Researcher: The target is a DUF3572 family protein from Sphingosinicellaceae: MGQGGHERTAPPAEGAANEAWDVLMLRALAVIVAEEHLRSRFLALTGYTPHDLVARAGRPDLRHAVADFLAGHEPDLRFVAARLGLEPRRLCAPC

The starting nanobody, numbered sequentially, is: QVQLVESGGGLVQAGGSLRLSCAASGFTDPILFVYWYRQAPGKEREWVAAILLVFDATEYADSVKGRFTISRDNAKNTVYLQMNSLKPEDTAVYYCYVISPRDYWGQGTQVTVSA

Predicted starting complex, target first:
Amino acid sequence: MGQGGHERTAPPAEGAANEAWDVLMLRALAVIVAEEHLRSRFLALTGYTPHDLVARAGRPDLRHAVADFLAGHEPDLRFVAARLGLEPRRLCAPC
Amino acid sequence: QVQLVESGGGLVQAGGSLRLSCAASGFTDPILFVYWYRQAPGKEREWVAAILLVFDATEYADSVKGRFTISRDNAKNTVYLQMNSLKPEDTAVYYCYVISPRDYWGQGTQVTVSA
């Protein structure tokens, strides 16, 4: 089941006024990868390789790993949210 | 303004080759991920290939491994999908999907592989 991929064809059930959560997590991942210090910490904490990021891009486990990373590191959450133009709670509901 | 333009689709006989292009313009941030998806009539859109540009890391769906190759030309801000040994089951509309950090879909390009 190692299919990589990103699915955007289904509309979000409740996120019509907000972006779908899975899209937000991929956008957050893009910011993390672009910023060397966040990238290094994310890879270190998750144990993923860059190849794993490509292979898992369409899988829920990668998106959950992004969510966990943001929930556990408030300064990184705020940095990522600012780069996306969003309030931090959009990326981390328990925060 | 951001634009993604796919091109290179067409009609080809089985065993033939096509090269698709995804040309990006108007992006103010680096393009980080580029994915190719396809959708055949009556089927759900499926992932085909991806590249993470920061690392040149690539992945392919099992159905296309060994036949399709992603490449890029940074000077032209373009990603390519070289499709070799095409089969009738490769017939679909092919889309590029870009994350930077917002997501963008291209309009799609039709690939038709006749028996």

Modeller: Every structure and binding effect here is a computer prediction, not a measurement.

Researcher: What does Y to M at binder position 97 do?

Modeller: The mutant is predicted to bind worse. Y97, in CDR3, has no stable contact with the target, yet with methionine the complex cannot be placed reliably. The contacts don't explain this.

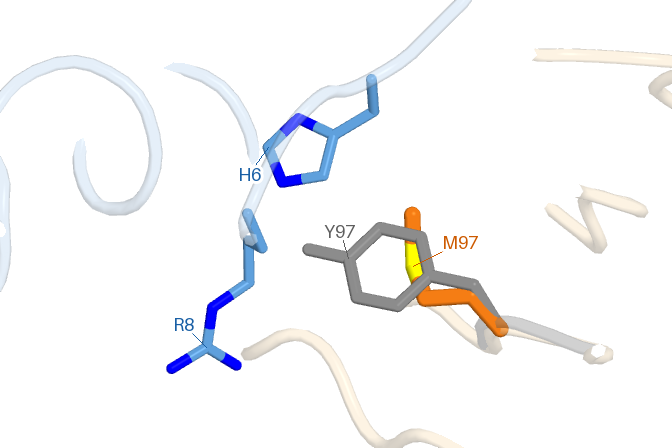
Y to M at 97, overlaid on the earlier pose near target H6 and R8, with the old side chain gray, the new orange and target residues blue. Each close-up shows one of several predicted models, with close polar atoms joined by dashes; only those that persist from model to model count as bonds in the text.

Researcher: And E to Y at position 59?

Modeller: The modelled interaction gets weaker. In CDR2, E59 hydrogen-bonds to target H51 and lies against H51, V54 and A55. Tyrosine leaves the pose uncertain, perhaps because its ring cannot reproduce the carboxylate's bond.

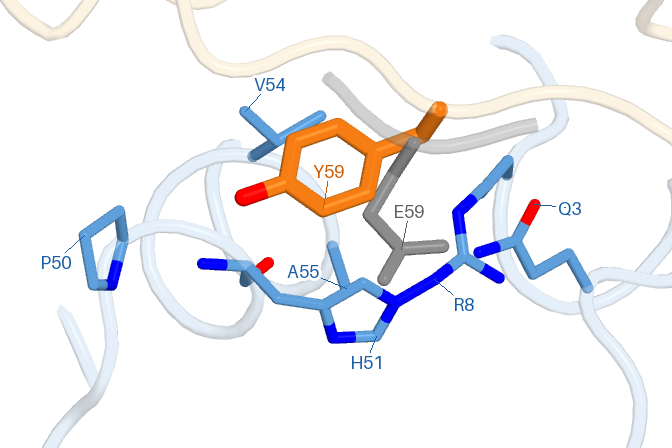
E to Y at 59, with target P50, H51, V54 and A55.

Researcher: What about F to D at position 55?

Modeller: It is predicted to bind worse. This CDR2 ring rests on target R39 and P50. Aspartate might in principle pair with the arginine, but no dependable pose emerges, suggesting that the ring's broad surface matters more.

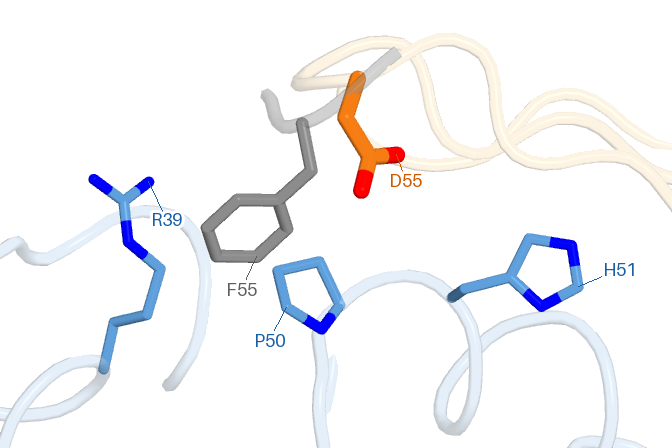
F to D at 55, with target R39, P50 and H51.

Researcher: How does I to W at position 99 fare?

Modeller: The modelled interaction weakens. I99, in CDR3, makes a hydrophobic contact with target L26. Tryptophan gives no trustworthy arrangement, possibly because its rigid double ring is hard to accommodate.

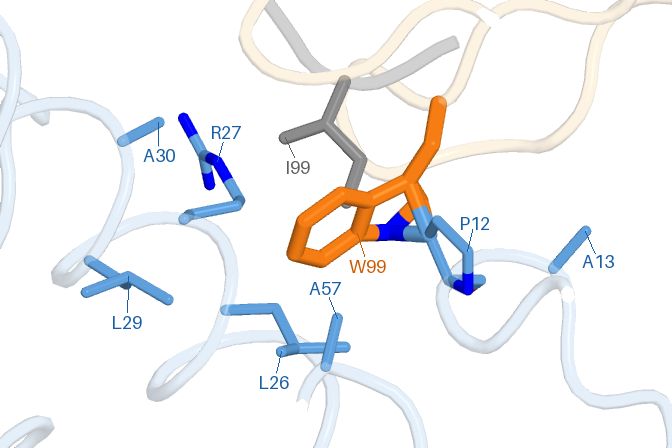
I to W at 99, with target L26, R27, L29 and A30.

Researcher: And I to R at position 99?

Modeller: Predicted binding is about the same. Arginine trades the contact with target L26 for a salt bridge to E19. The pose shifts: binder D29 pairs with target R27, while binder L32 and F33 change partners. Gains and losses may cancel. The starting design remains the incumbent, our best so far.

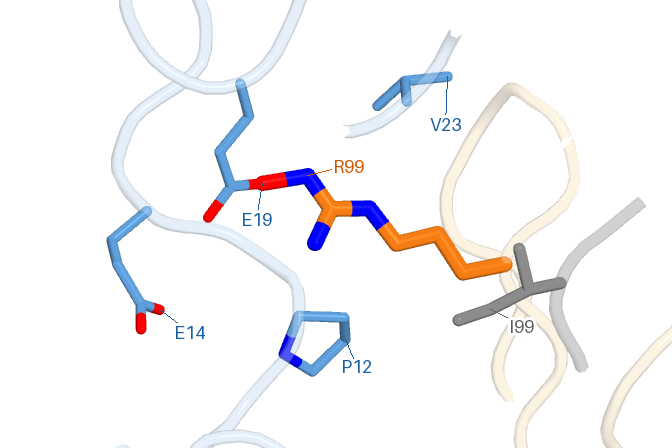
I to R at 99, with the old binder overlaid on the new pose near target E19 and V23.

Researcher: What happens with L to N at position 52?

Modeller: This mutant is predicted to bind worse. L52, in CDR2, sits against target L53 and V54. With asparagine the placement becomes unreliable; a polar amide probably suits that greasy patch poorly.

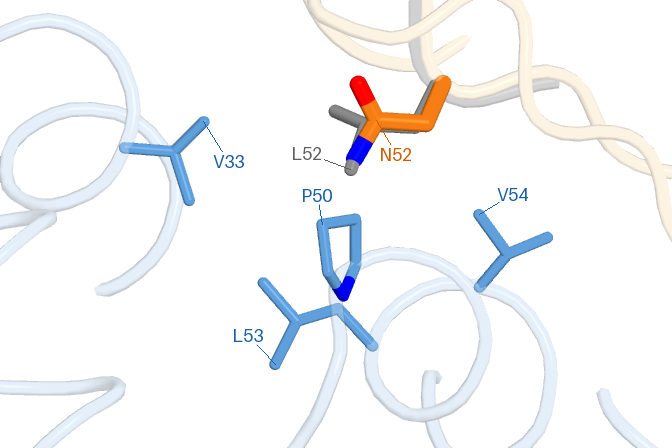
L to N at 52, overlaid on the earlier pose near target L53 and V54.

Researcher: R to N at position 102?

Modeller: The modelled interaction gets stronger. R102, in CDR3, puts a positive charge beside target R27, whereas asparagine hydrogen-bonds to it. The pose shifts, and the backbone of binder P101 also bonds to R27. Exchanging repulsion for hydrogen bonding is the likely benefit. This becomes the incumbent.

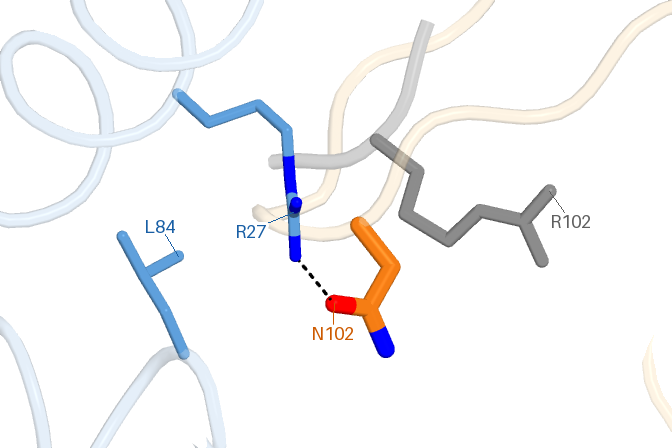
R to N at 102, with target R27 and L84.

Researcher: What does L to Q at position 32 do?

Modeller: It is predicted to bind far better. L32, in CDR1, touches target A30 and A34; glutamine keeps both and reaches V33. Its longer, unbranched chain may follow the helix more closely, though that hardly explains so large a gain. The new incumbent carries Q32 and N102.

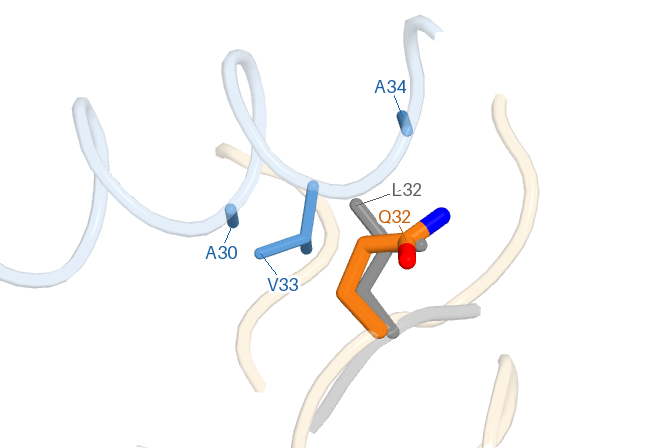
L to Q at 32, with target A30, V33 and A34.

Researcher: And N to E at position 102?

Modeller: The modelled interaction is essentially unchanged. The hydrogen bond to target R27 becomes a salt bridge, and binder A57 meets target P50. Apparently a neutral partner serves R27 as well as an acidic one. N102 stays.

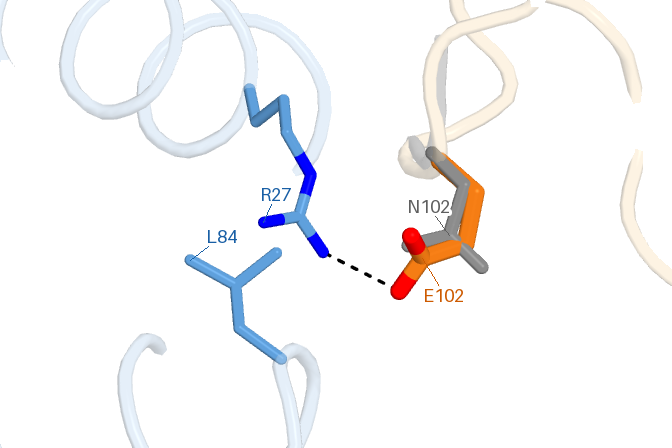
N to E at 102, with target R27 and L84.

Researcher: How about I to F at position 99?

Modeller: The mutant is predicted to bind worse than the incumbent. Isoleucine now contacts target L26 and R27; phenylalanine touches L26, A30 and A57. The pose shifts, giving binder F33 and Y35 new contacts but separating Q32 from target A30. As with tryptophan, a rigid ring seems to fit less well than isoleucine or flexible arginine.

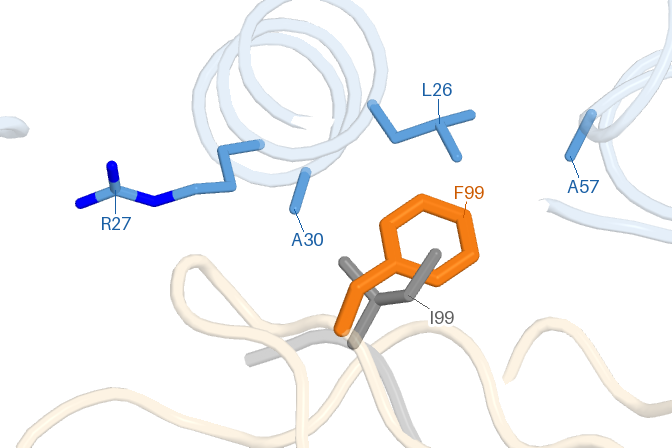
I to F at 99, with target L26, R27, A30 and A57.

Researcher: D to E at position 103?

Modeller: Predicted binding holds level. This CDR3 aspartate only grazes target V23 and R27. Glutamate brushes V23 alone, in a shifted pose, so the extra length seems to offer little. D103 stays.

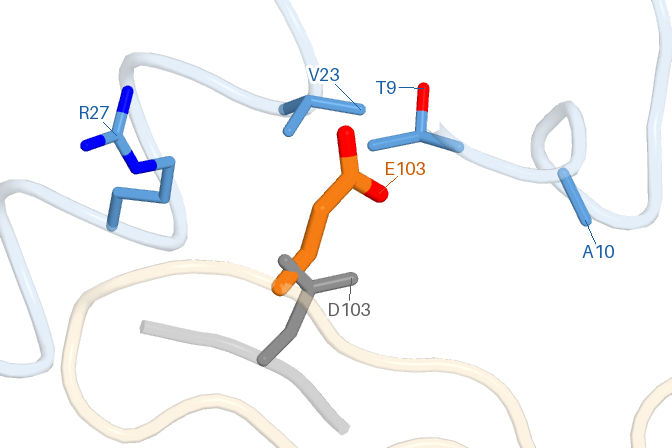
D to E at 103, with target V23 and R27.

Researcher: What about F to G at position 33?

Modeller: The modelled interaction gets much weaker. F33, in CDR1, covers target L29 and A30, and with glycine no convincing pose remains. Removing the side chain probably costs a hydrophobic anchor and may also loosen the loop.

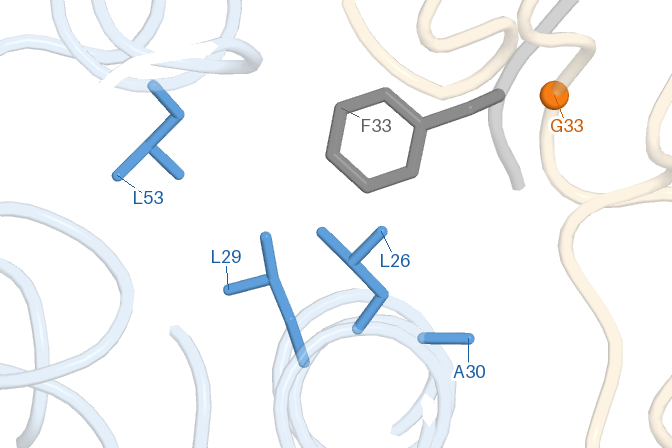
F to G at 33, with target L26, L29, A30 and L53.

Researcher: And Y to H at position 35?

Modeller: It is predicted to bind about as well. Y35, in CDR1, leans on target A57, which the smaller histidine scarcely reaches. New contacts, from binder F55 to target L43 and binder A57 to target P50, may compensate. The incumbent stands.

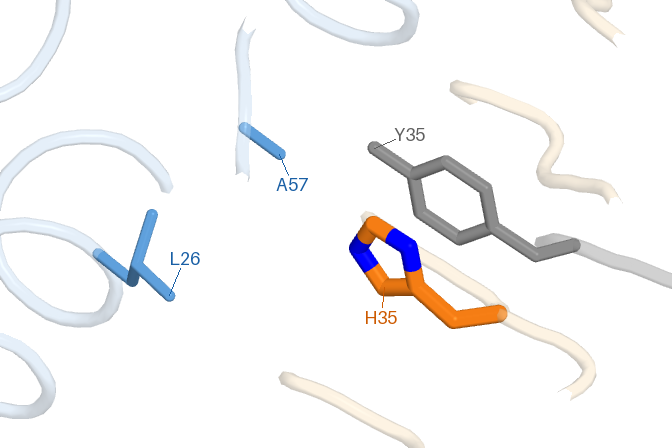
Y to H at 35, with target L26 and A57.

Researcher: What does P to A at position 101 do?

Modeller: This mutant is predicted to bind better. Alanine keeps the CDR3 backbone hydrogen bond to target R27 but gives up proline's contacts with V31 and L84. Binder framework residues Y37 and R45 meet target A13, while binder E44 comes near the like-charged target E14. Binder D29 loses a salt bridge to target R83, and binder L52 leaves target V54. These mixed changes don't clearly explain the gain; removing proline may let the loop settle. A101 joins Q32 and N102 in the incumbent.

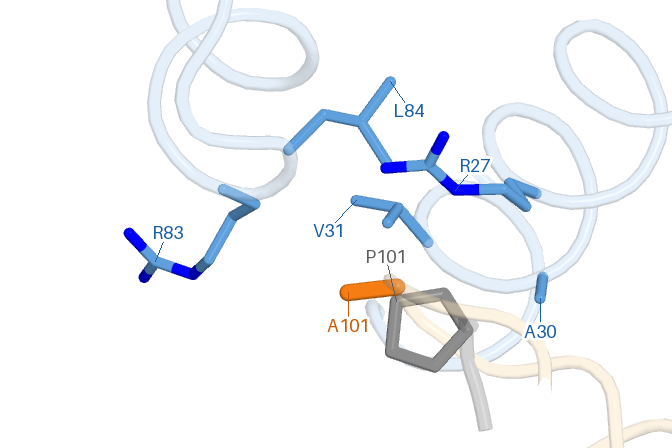
P to A at 101, with target R27, V31 and L84.

Researcher: On that background, what about D to E at position 103?

Modeller: The modelled interaction barely changes. Either acid rests on target V23. Binder Y37 loses its hold on target P11 and A13, but binder E44 escapes target E14, perhaps offsetting that. We keep D103.

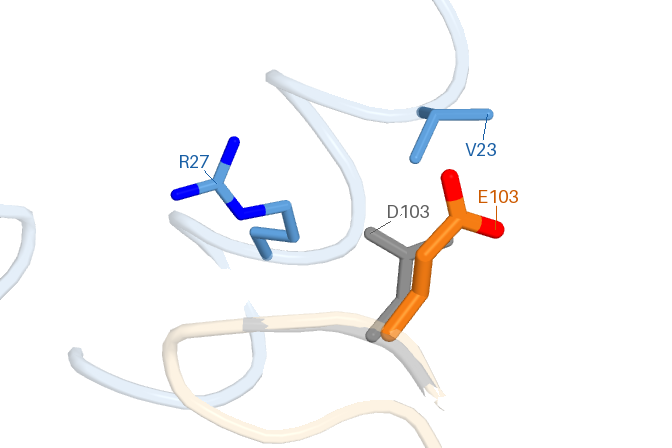
D to E at 103, with target V23 and R27.

Researcher: Y to W at position 35?

Modeller: Predicted binding stays similar. Tyrosine now lies against target P11; tryptophan keeps that, reaches target A57 and hydrogen-bonds to the target's T9 backbone. However, the framework loses its contacts with target A13, along with the repulsion from E14. The position seems tolerant of different rings, and Y35 stays.

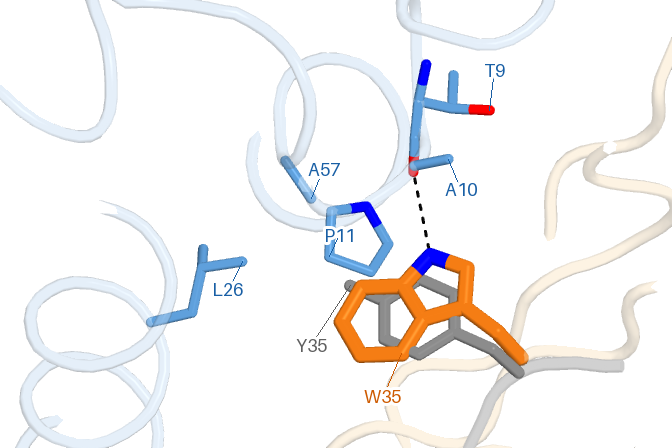
Y to W at 35, with target T9, P11 and A57.

Researcher: And A to S at binder position 57?

Modeller: It is predicted to bind much the same. This CDR2 alanine skims target P50, H51 and V54. Serine settles against V54, and binder E44 moves away from target E14. Either small residue appears adequate, so the incumbent is retained.

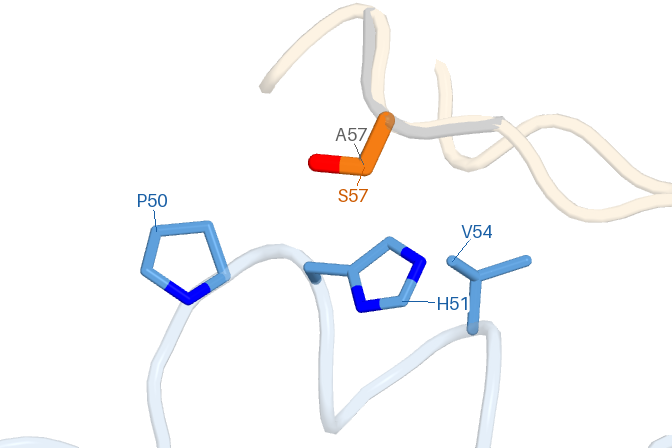
A to S at 57, with target P50, H51 and V54.

Researcher: Which design is best overall?

Modeller: The one combining L to Q at 32, P to A at 101 and R to N at 102. It is predicted to bind far better than the start, with a confidently modelled interface: QVQLVESGGGLVQAGGSLRLSCAASGFTDPIQFVYWYRQAPGKEREWVAAILLVFDATEYADSVKGRFTISRDNAKNTVYLQMNSLKPEDTAVYYCYVISANDYWGQGTQVTVSA

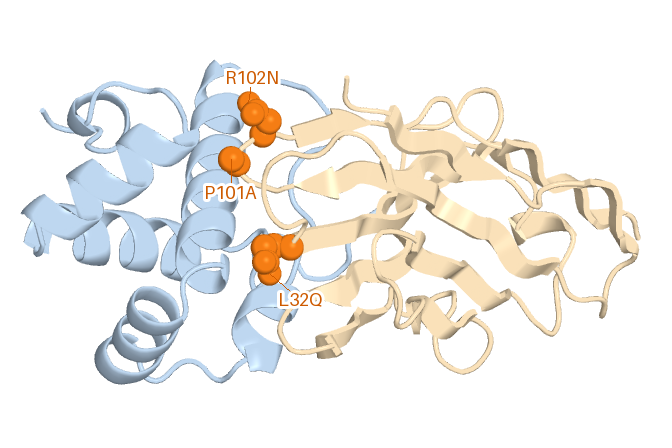
The final complex, with the target pale blue, the binder pale orange and the changed side chains as orange spheres.

Researcher: So what does this target want from a binder?

Modeller: The predictions favor close coverage of the target helix from L26 to A34, using glutamine at binder position 32, phenylalanine at 33 and isoleucine at 99, where arginine is also tolerated. Target R27 suits a neutral hydrogen-bonding or acidic residue at 102, beside alanine rather than proline at 101.

In CDR2, they favor hydrophobic L52 against target L53, aromatic F55 against target R39, L43 and P50, and E59 hydrogen-bonded to target H51. Binder positions 35, 57 and 103 accept the conservative replacements tried, without predicted gain.

The choices to avoid are a positive charge facing target R27, bulky rings at binder position 99, glycine at 33, small polar residues at 52 or 55, tyrosine at 59 and methionine in place of Y97.